Designing a nanobody against a RelE family toxin

The target is a RelE family toxin from a Bacteroidota toxin-antitoxin system: MKVKWAHKAKIDYVDTLSYWKDRNGSTLYPQKIDTAVLKLEKEIAANPYFLAKYNNNLNLYRRSLMRGKYYLYYHIDEYNGVITIARFRSARQIPL

The starting binder is a nanobody of 112 residues: EVQLVESGGGLVQAGGSLRLSCVASGIISDNNLLAWYRQPPGNERDWVATIFNKRILYADSVKGRFTVSRDNAKNTLYLQMNSLEPEDTATYYCWDLSRSIWGQGTLVTVSS

Computed backbone of the complex, before any changes:
């Protein structure tokens, strides 16, 4: 299925990378995050339901990355064959 | 379907400069999250730089030497590479996260 990113998810992602770059003075950890996101996006595109948890209140599927440190939240449009990444959040943030 | 095509790669001596282009067949704007990656021979693909709206992030290894820019009128993403070193040798790819698409890459070889 085709994957795209919603505007809020793009902001979430860049804010997370910027936060860690600024805090650490280095992009080593941002690079680890980027690598993990690219890998998980490919897995979701190939099998969007595998290991996903569904959140009824949000009507979104969720998968974790980096041993549970971050979540991708996404919507599956089977009719159009499109997966939309809706949010990218740290596990330390208040749950959606 | 939008396609990305990189160009501007080639052979350059250490200390030299190159400018890479990534032309999109569709509209790109400030709302597109665009990035450059590179894959050194025999290695995994590494992140180089990201541009989204007014925010630009660079990998530590290229900061101060590489500059990313965008020309929305031409649907083109640029990577200006200065002070090139042999470790910059790689195939360079552009990526549009908003559409989740990759270019086919352009080879940069930096000789000593």
């Amino acid at each position: 299925m085709k994957v795209k990113w919603a505007h809020k998810a793009k902001i979430d992602y860049v804010d997370t990378l910027s936060y860690w770059k600024d805090r650490n003075g280095s992009t080593l950890y941002p690079q680890k995050i980027d690598t993990a996101v690219l890998k998980l996006e490919k897995e979701i595109a190939a099998n969007p339901y595998f290991l996903a948890k569904y959140n009824n209140n949000l009507n979104l599927y969720r998968r974790s990355l980096m041993r549970g440190k971050y979540y991708l939240y996404y919507h599956i449009d089977e009719y159009n064959g499109v997966i939309t990444i809706a949010r990218f959040r740290s596990a330390r943030q208040i749950p959606l | 379907e939008v396609q990305l095509v990189e160009s501007g790669g080639g052979l350059v001596q250490a200390g030299g400069s190159l400018r890479l282009s990534c032309v999109a067949s569709g509209i790109i704007s400030d709302n597109n999250l665009l990035a450059w990656y590179r894959q050194p021979p025999g290695n995994e693909r590494d992140w180089v730089a990201t541009i989204f709206n007014k925010r630009i992030l660079y990998a530590d290894s290229v900061k101060g030497r590489f500059t990313v820019s965008r020309d929305n009128a031409k649907n083109t993403l640029y990577l200006q590479m200065n002070s090139l070193e042999p470790e910059d040798t790689a195939t360079y790819y552009c990526w549009d996260l908003s559409r989740s698409i990759w270019g086919q890459g352009t080879l940069v070889t930096v000789s000593s």

The site is mostly helical. One stretch of the target presents His7, Lys10, Ile11, Tyr13, Val14, Leu17, Ser18 and Lys21, and a loop at Ser26 leads to another running from Thr27 to Glu41. Strand residues Lys2 to Trp5 complete the surface. Numbering is sequential along each chain and follows no antibody scheme.

All structures here, and all verdicts on binding, are computed rather than measured. Each step makes one or more swaps in the incumbent, the best design so far. At first this is the starting nanobody, which has no reliable predicted position on the target.

Step 1 makes the swap L33E in CDR1, and the variant is predicted to bind the target worse. A hydrophobic side chain becomes a charged one, but neither version can be placed with confidence, so no contacts explain the loss. The binder keeps Leu33.

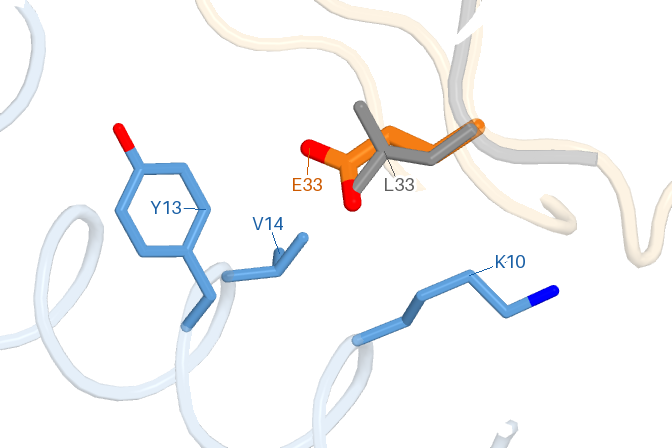
L33E near target Lys10, Tyr13 and Val14, with the old side chain in gray, the new one in orange and target residues in blue. Here and below, any dashes link polar atoms that lie close in one sampled model; the text follows the consensus of the predictions, so the two can differ.

For step 2, consider L57T in CDR2 with S100Y in CDR3. Relative to the incumbent, predicted affinity is lowered. The binding position is uncertain before and after, and the effects of the two swaps cannot be separated. Both are dropped.

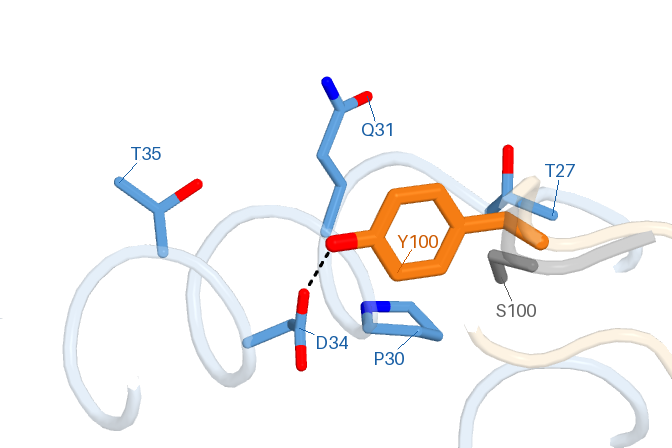
S100Y near target Thr27, Gln31 and Asp34, with the old binder laid onto the new pose.

In step 3, introducing F52Q into CDR2 lowers the binder's predicted affinity. An aromatic ring gives way to a polar amide, again with no dependable structure to interpret. The starting design remains the incumbent.

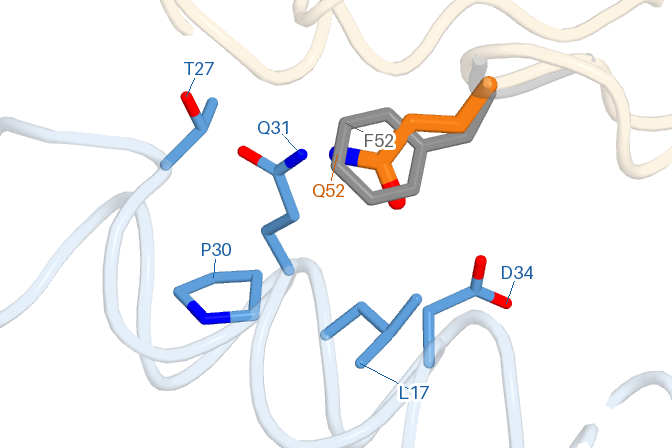
F52Q near target Leu17, Thr27 and Gln31, with the old binder laid onto the new pose.

The step 4 variant, with N31D in CDR1 and R55H in CDR2, is predicted to be a far stronger binder than the incumbent. A well-defined complex now appears. The binder's Asp31 hydrogen bonds to target His7 and forms a salt bridge with target Lys10, to which its backbone also hydrogen bonds. The binder's His55 rests against target Val14.

Both changes make chemical sense: a carboxylate complements a positive lysine, and a mostly neutral ring plausibly suits valine better than a charged arginine does. Since they arrive together, neither can take the credit alone. This variant becomes the incumbent.

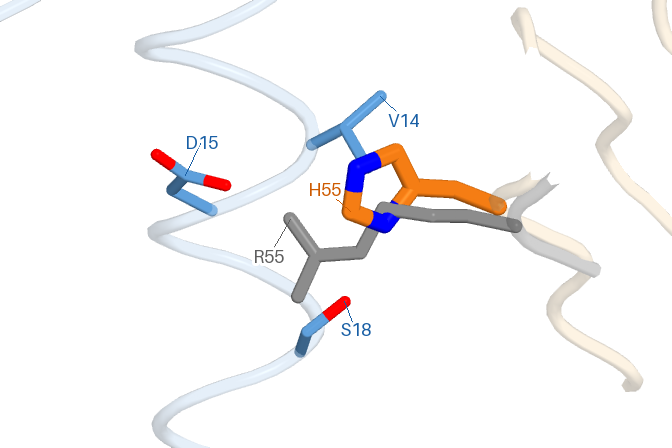
R55H beside target Val14, Asp15 and Ser18.

Step 5 evaluates D31T with L57V, which greatly hurts predicted binding. In the incumbent, Asp31 engages target His7 and Lys10, while Leu57 lies against target Leu17 and Ser18. The variant has no settled position. Threonine lacks the charge and valine has less reach than leucine, so either swap could be responsible. Neither is kept.

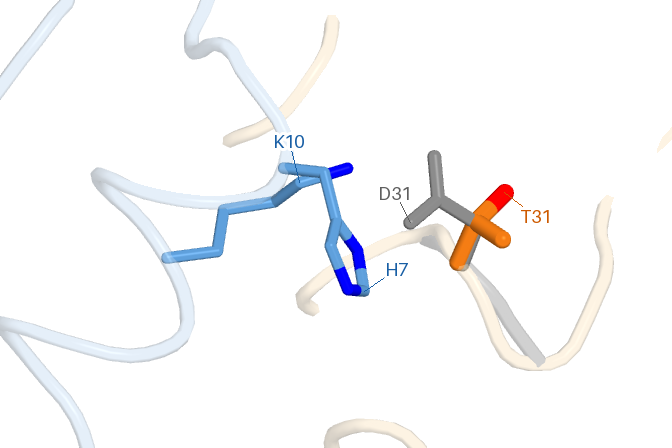
D31T near target His7 and Lys10, with the variant laid onto the earlier design's pose.

Step 6 tries F52S, and this variant is predicted to bind much worse. The binder's Phe52 covers target Lys10, Ile11 and Val14, a patch that is largely hydrophobic once we count the carbon chain of the lysine. With serine, the complex is no longer reliably modelled. A small polar group probably cannot cover that surface, and Phe52 stays.

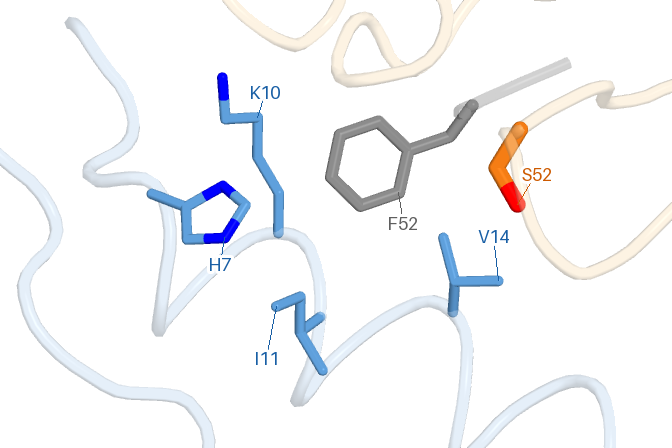
F52S among target His7, Lys10, Ile11 and Val14.

For step 7, consider D31Q with L57H. Computed affinity falls far below the incumbent's, and the binder's placement becomes uncertain. Glutamine can hydrogen bond but cannot make the salt bridge to target Lys10, and histidine offers target Leu17 a more polar partner than leucine does. Either change may matter, and both are discarded.

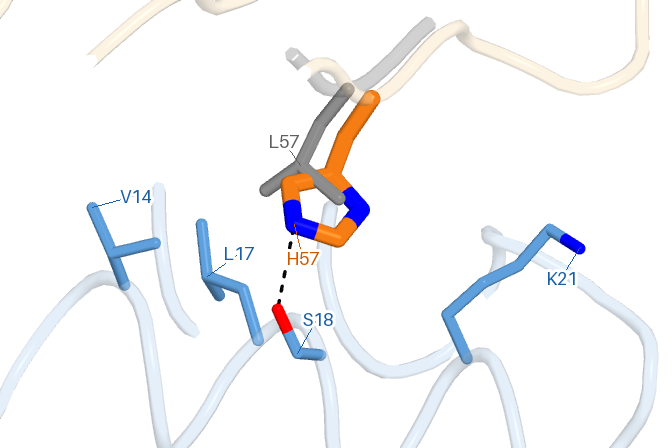
L57H beside target Val14, Leu17, Ser18 and Lys21.

In step 8, introducing F52L sharply lowers predicted affinity. Leucine still touches target Lys10, Ile11 and Val14, as phenylalanine does, but over in CDR3 the binder's Leu97 loses its contact with target Tyr13. One inference is that the broad ring seats the whole binder in a way leucine cannot. With glutamine and serine also faring worse, the position seems to need shape as well as hydrophobicity, and it keeps its phenylalanine.

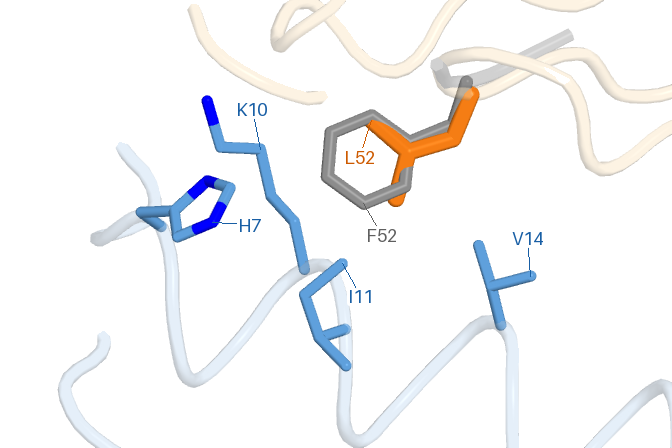
F52L among target His7, Lys10, Ile11 and Val14.

The step 9 variant, L33I with L57R, is modelled as a much weaker binder than the incumbent. Beforehand, the binder's Leu33 sits against target Lys10 and Val14, and its Leu57 against target Leu17 and Ser18. Afterward there is no trustworthy pose. Isoleucine branches closer to the backbone and may fit poorly, or arginine may be unwelcome near target Lys21. The incumbent stands.

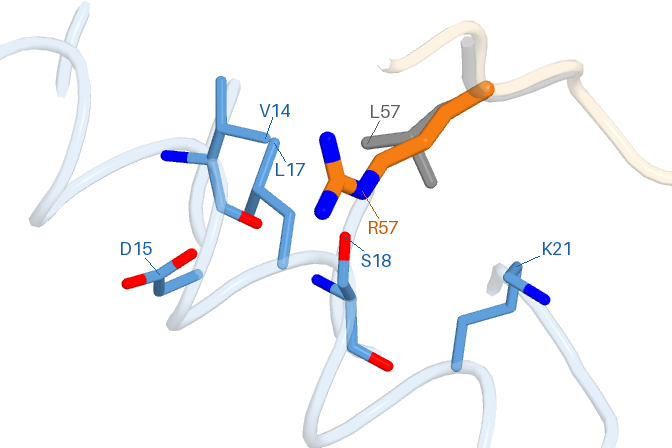
L57R near target Leu17, Ser18 and Lys21, with the variant laid onto the earlier design's pose.

Step 10 evaluates N32D with L57M, which helps predicted binding. In CDR1, Asn32 has no lasting contact with the target, and its replacement Asp32 only grazes target Lys10. The binder's Met57 keeps leucine's contacts with target Leu17 and Ser18 and extends to target Lys21 and Thr27.

Methionine's longer, flexible chain may follow this surface better, and another negative charge near target Lys10 may also contribute. The step does not distinguish these explanations. Both swaps enter the new incumbent.

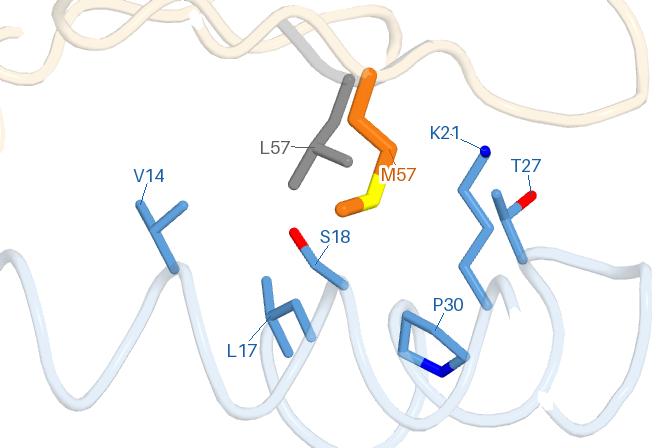
L57M beside target Leu17, Ser18, Lys21 and Thr27.

Step 11 brings L97E in CDR3, and the variant is expected to bind far worse. The binder's Leu97 nestles against target Trp5, Lys10 and Tyr13, whereas the glutamate version cannot be placed reliably. A nearby lysine might seem to invite an acid, but stripping water from a carboxylate beside aromatic rings probably costs more than the charge pairing returns. Leu97 is retained.

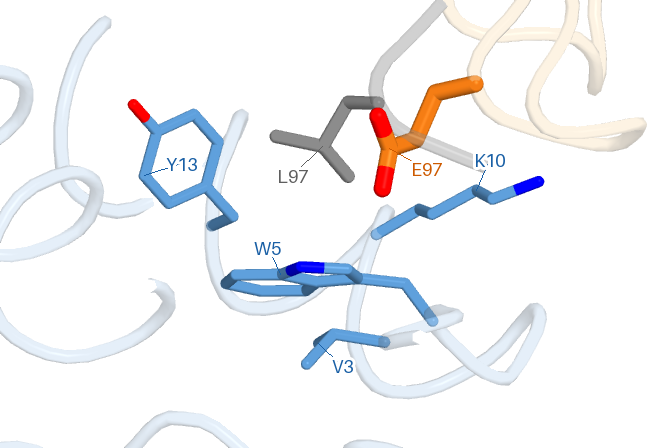
L97E near target Val3, Trp5, Lys10 and Tyr13.

For step 12, consider D31Y. Relative to the incumbent, predicted affinity is greatly lowered. The binder's Asp31 presses against target His7 and hydrogen bonds to it, besides its salt bridge and backbone bond to target Lys10. Tyrosine leaves no dependable pose, plausibly because it both removes the charge and adds bulk. The swap is rejected.

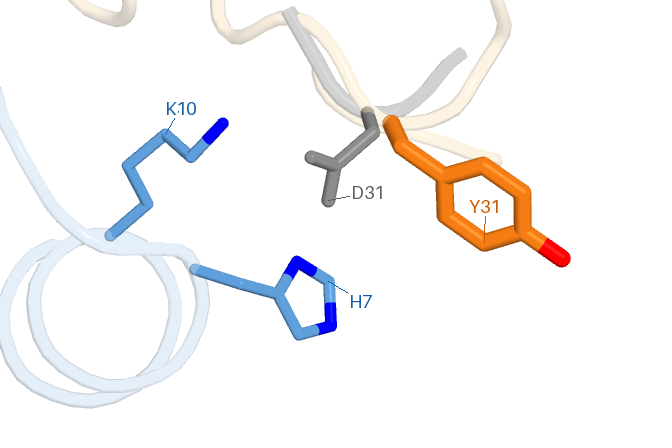
D31Y beside target His7 and Lys10.

In step 13, introducing D31G lowers predicted affinity. Glycine preserves the backbone hydrogen bond to target Lys10 but gives up the salt bridge and the contacts with target His7. Elsewhere, the binder's Phe52 picks up target His7, while its Leu97 loses touch with target Lys10. The penalty is milder than with tyrosine, suggesting that the aspartate side chain is useful and that an empty space is easier to tolerate than a bulky substitute. Asp31 stays.

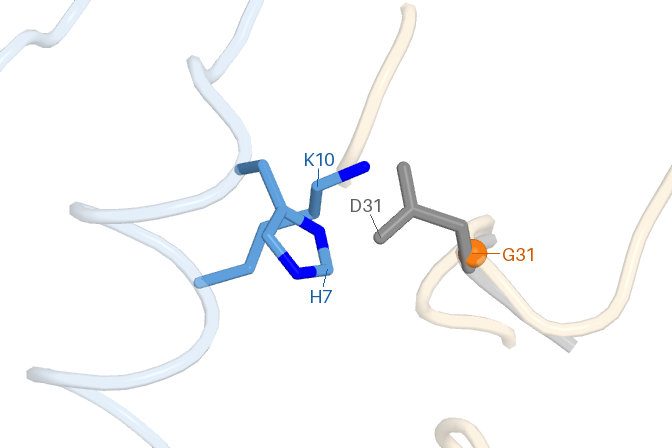
D31G beside target His7 and Lys10.

The step 14 variant, L33D with A59V, is predicted to be a far weaker binder than the incumbent, and its position on the target is unresolved. The binder's Leu33 lies on target Lys10 and Val14, whereas Ala59 in CDR2 only brushes target Thr27 and Gln31. Putting an acid against valine is a likely cause, consistent with L33E, though crowding from the larger residue at 59 cannot be excluded. Neither swap survives.

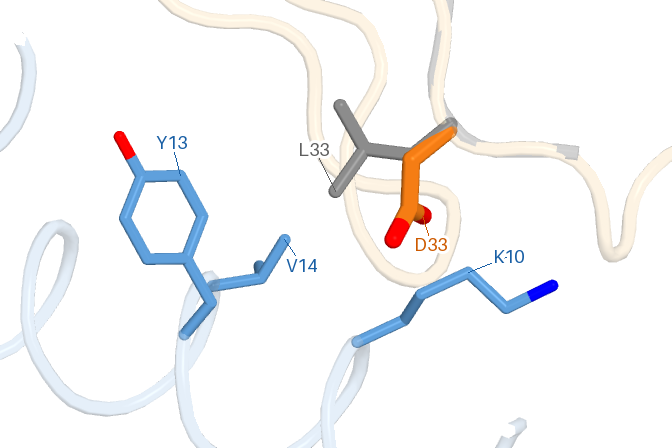
L33D near target Lys10, Tyr13 and Val14, with the variant laid onto the earlier design's pose.

Step 15 evaluates S98L with R99V in CDR3, which severely hurts computed binding. The binder's Ser98 makes a backbone-to-backbone hydrogen bond with target Trp5 and also hydrogen bonds to target Lys10. Its neighbor Arg99 just reaches target Lys2 and Val3. The variant has no clear pose. Perhaps the hydrophobic replacements disturb the loop's approach to the target strand, but their separate effects are unknown. Both are set aside.

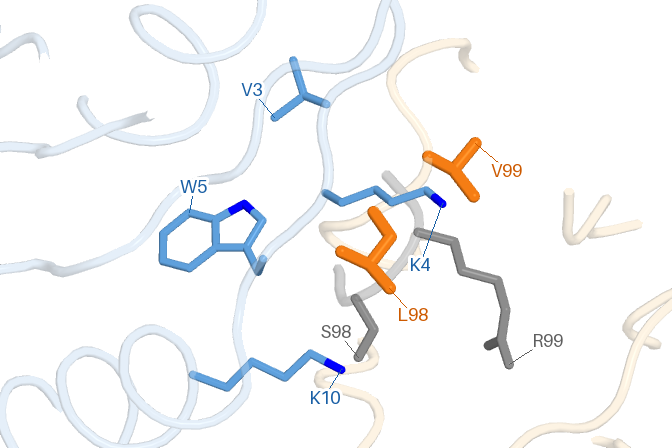
S98L and R99V near target Val3, Lys4, Trp5 and Lys10.

Step 16 pairs M57F with L97V, and the variant is predicted to bind much worse. The binder's Phe57 keeps target Leu17, Ser18 and Lys21 but trades target Thr27 for Val14. Its Val97 reaches only target Trp5, losing Lys10 and Tyr13.

The effects spread: binder Leu33 comes away from target Val14, and binder Asp60 stops leaning on target Thr27, although binder Ser100 gains a hydrogen bond to the backbone of target Val3. The shorter valine may underfill its patch, or the rigid ring may shift the binder. The incumbent is unchanged.

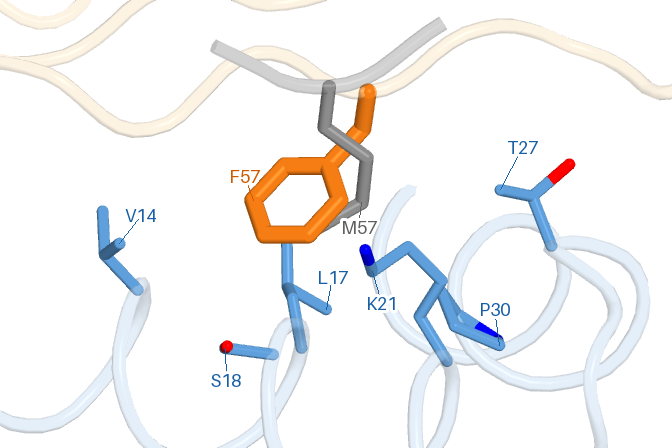
M57F beside target Val14, Leu17, Ser18, Lys21 and Thr27.

For step 17, consider S98G. Relative to the incumbent, predicted affinity is raised. The binder's Gly98 keeps the backbone bond with target Trp5 but loses serine's hydrogen bond to target Lys10, while the backbone of binder Arg99 gains one to target Lys2. Packing is lost between binder Asp60 and target Thr27, and between binder Leu97 and target Lys10.

These trades alone do not explain the gain. Glycine's small size and backbone freedom may let CDR3 settle along the target strand, which would also fit the poor showing of the variant with leucine here. The swap is kept.

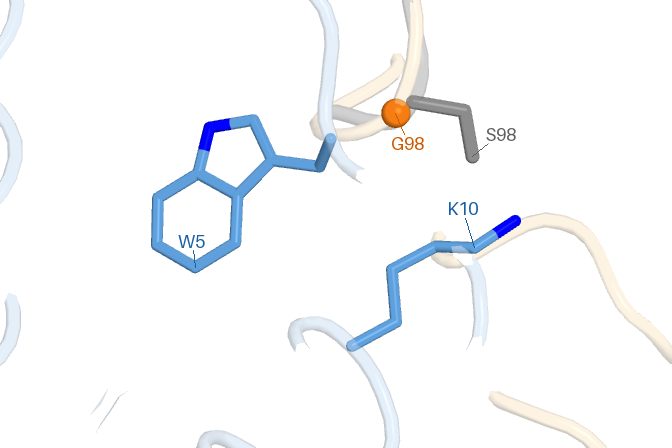
S98G beside target Trp5 and Lys10.

The best design overall carries N31D, N32D, R55H, L57M and S98G. Its interface is confidently modelled, and it is predicted to bind far better than the start: EVQLVESGGGLVQAGGSLRLSCVASGIISDDDLLAWYRQPPGNERDWVATIFNKHIMYADSVKGRFTVSRDNAKNTLYLQMNSLEPEDTATYYCWDLGRSIWGQGTLVTVSS

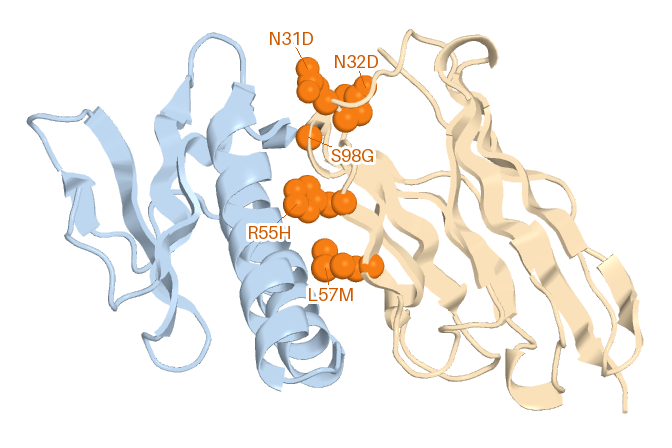
The whole final complex, with the target in pale blue, the binder in pale orange and the side chains that differ from the start as orange spheres.

What, then, does this target want? The predictions favor hydrophobic cover along the target helix, with binder Leu33 and Phe52 over target Lys10 and Val14, and binder Leu97 against target Trp5 and Tyr13. They also favor binder His55 on target Val14 and flexible Met57 on target Leu17 and Lys21, though these, like binder Asp32, are supported only by paired swaps.

At binder position 31 the predictions favor aspartate. In the final model it touches target His7 and keeps its backbone bond to target Lys10, but the earlier salt bridge is not evident, so charge may be only part of its value. At binder position 98 they favor glycine, with the CDR3 backbone bonding to the target strand.

Other binder residues complete the modelled interface, though none is tested alone. Tyr37, Trp95 and Trp102 gather on target Leu38, and Trp47 lies on target Thr27 and Gln31. The binder's Tyr58 and Asp60 hydrogen bond around target Ser26 and Thr27, its Tyr37 to target Asp34 and its Ser100 to target Glu41, while its Glu1 pairs with target Lys2.

The predictions argue against acids at binder positions 33 and 97, against giving up the ring at 52, and against either a bulky side chain or none at 31. Less certainly, since the evidence comes from paired swaps, they also discourage shortening 97 or enlarging 98.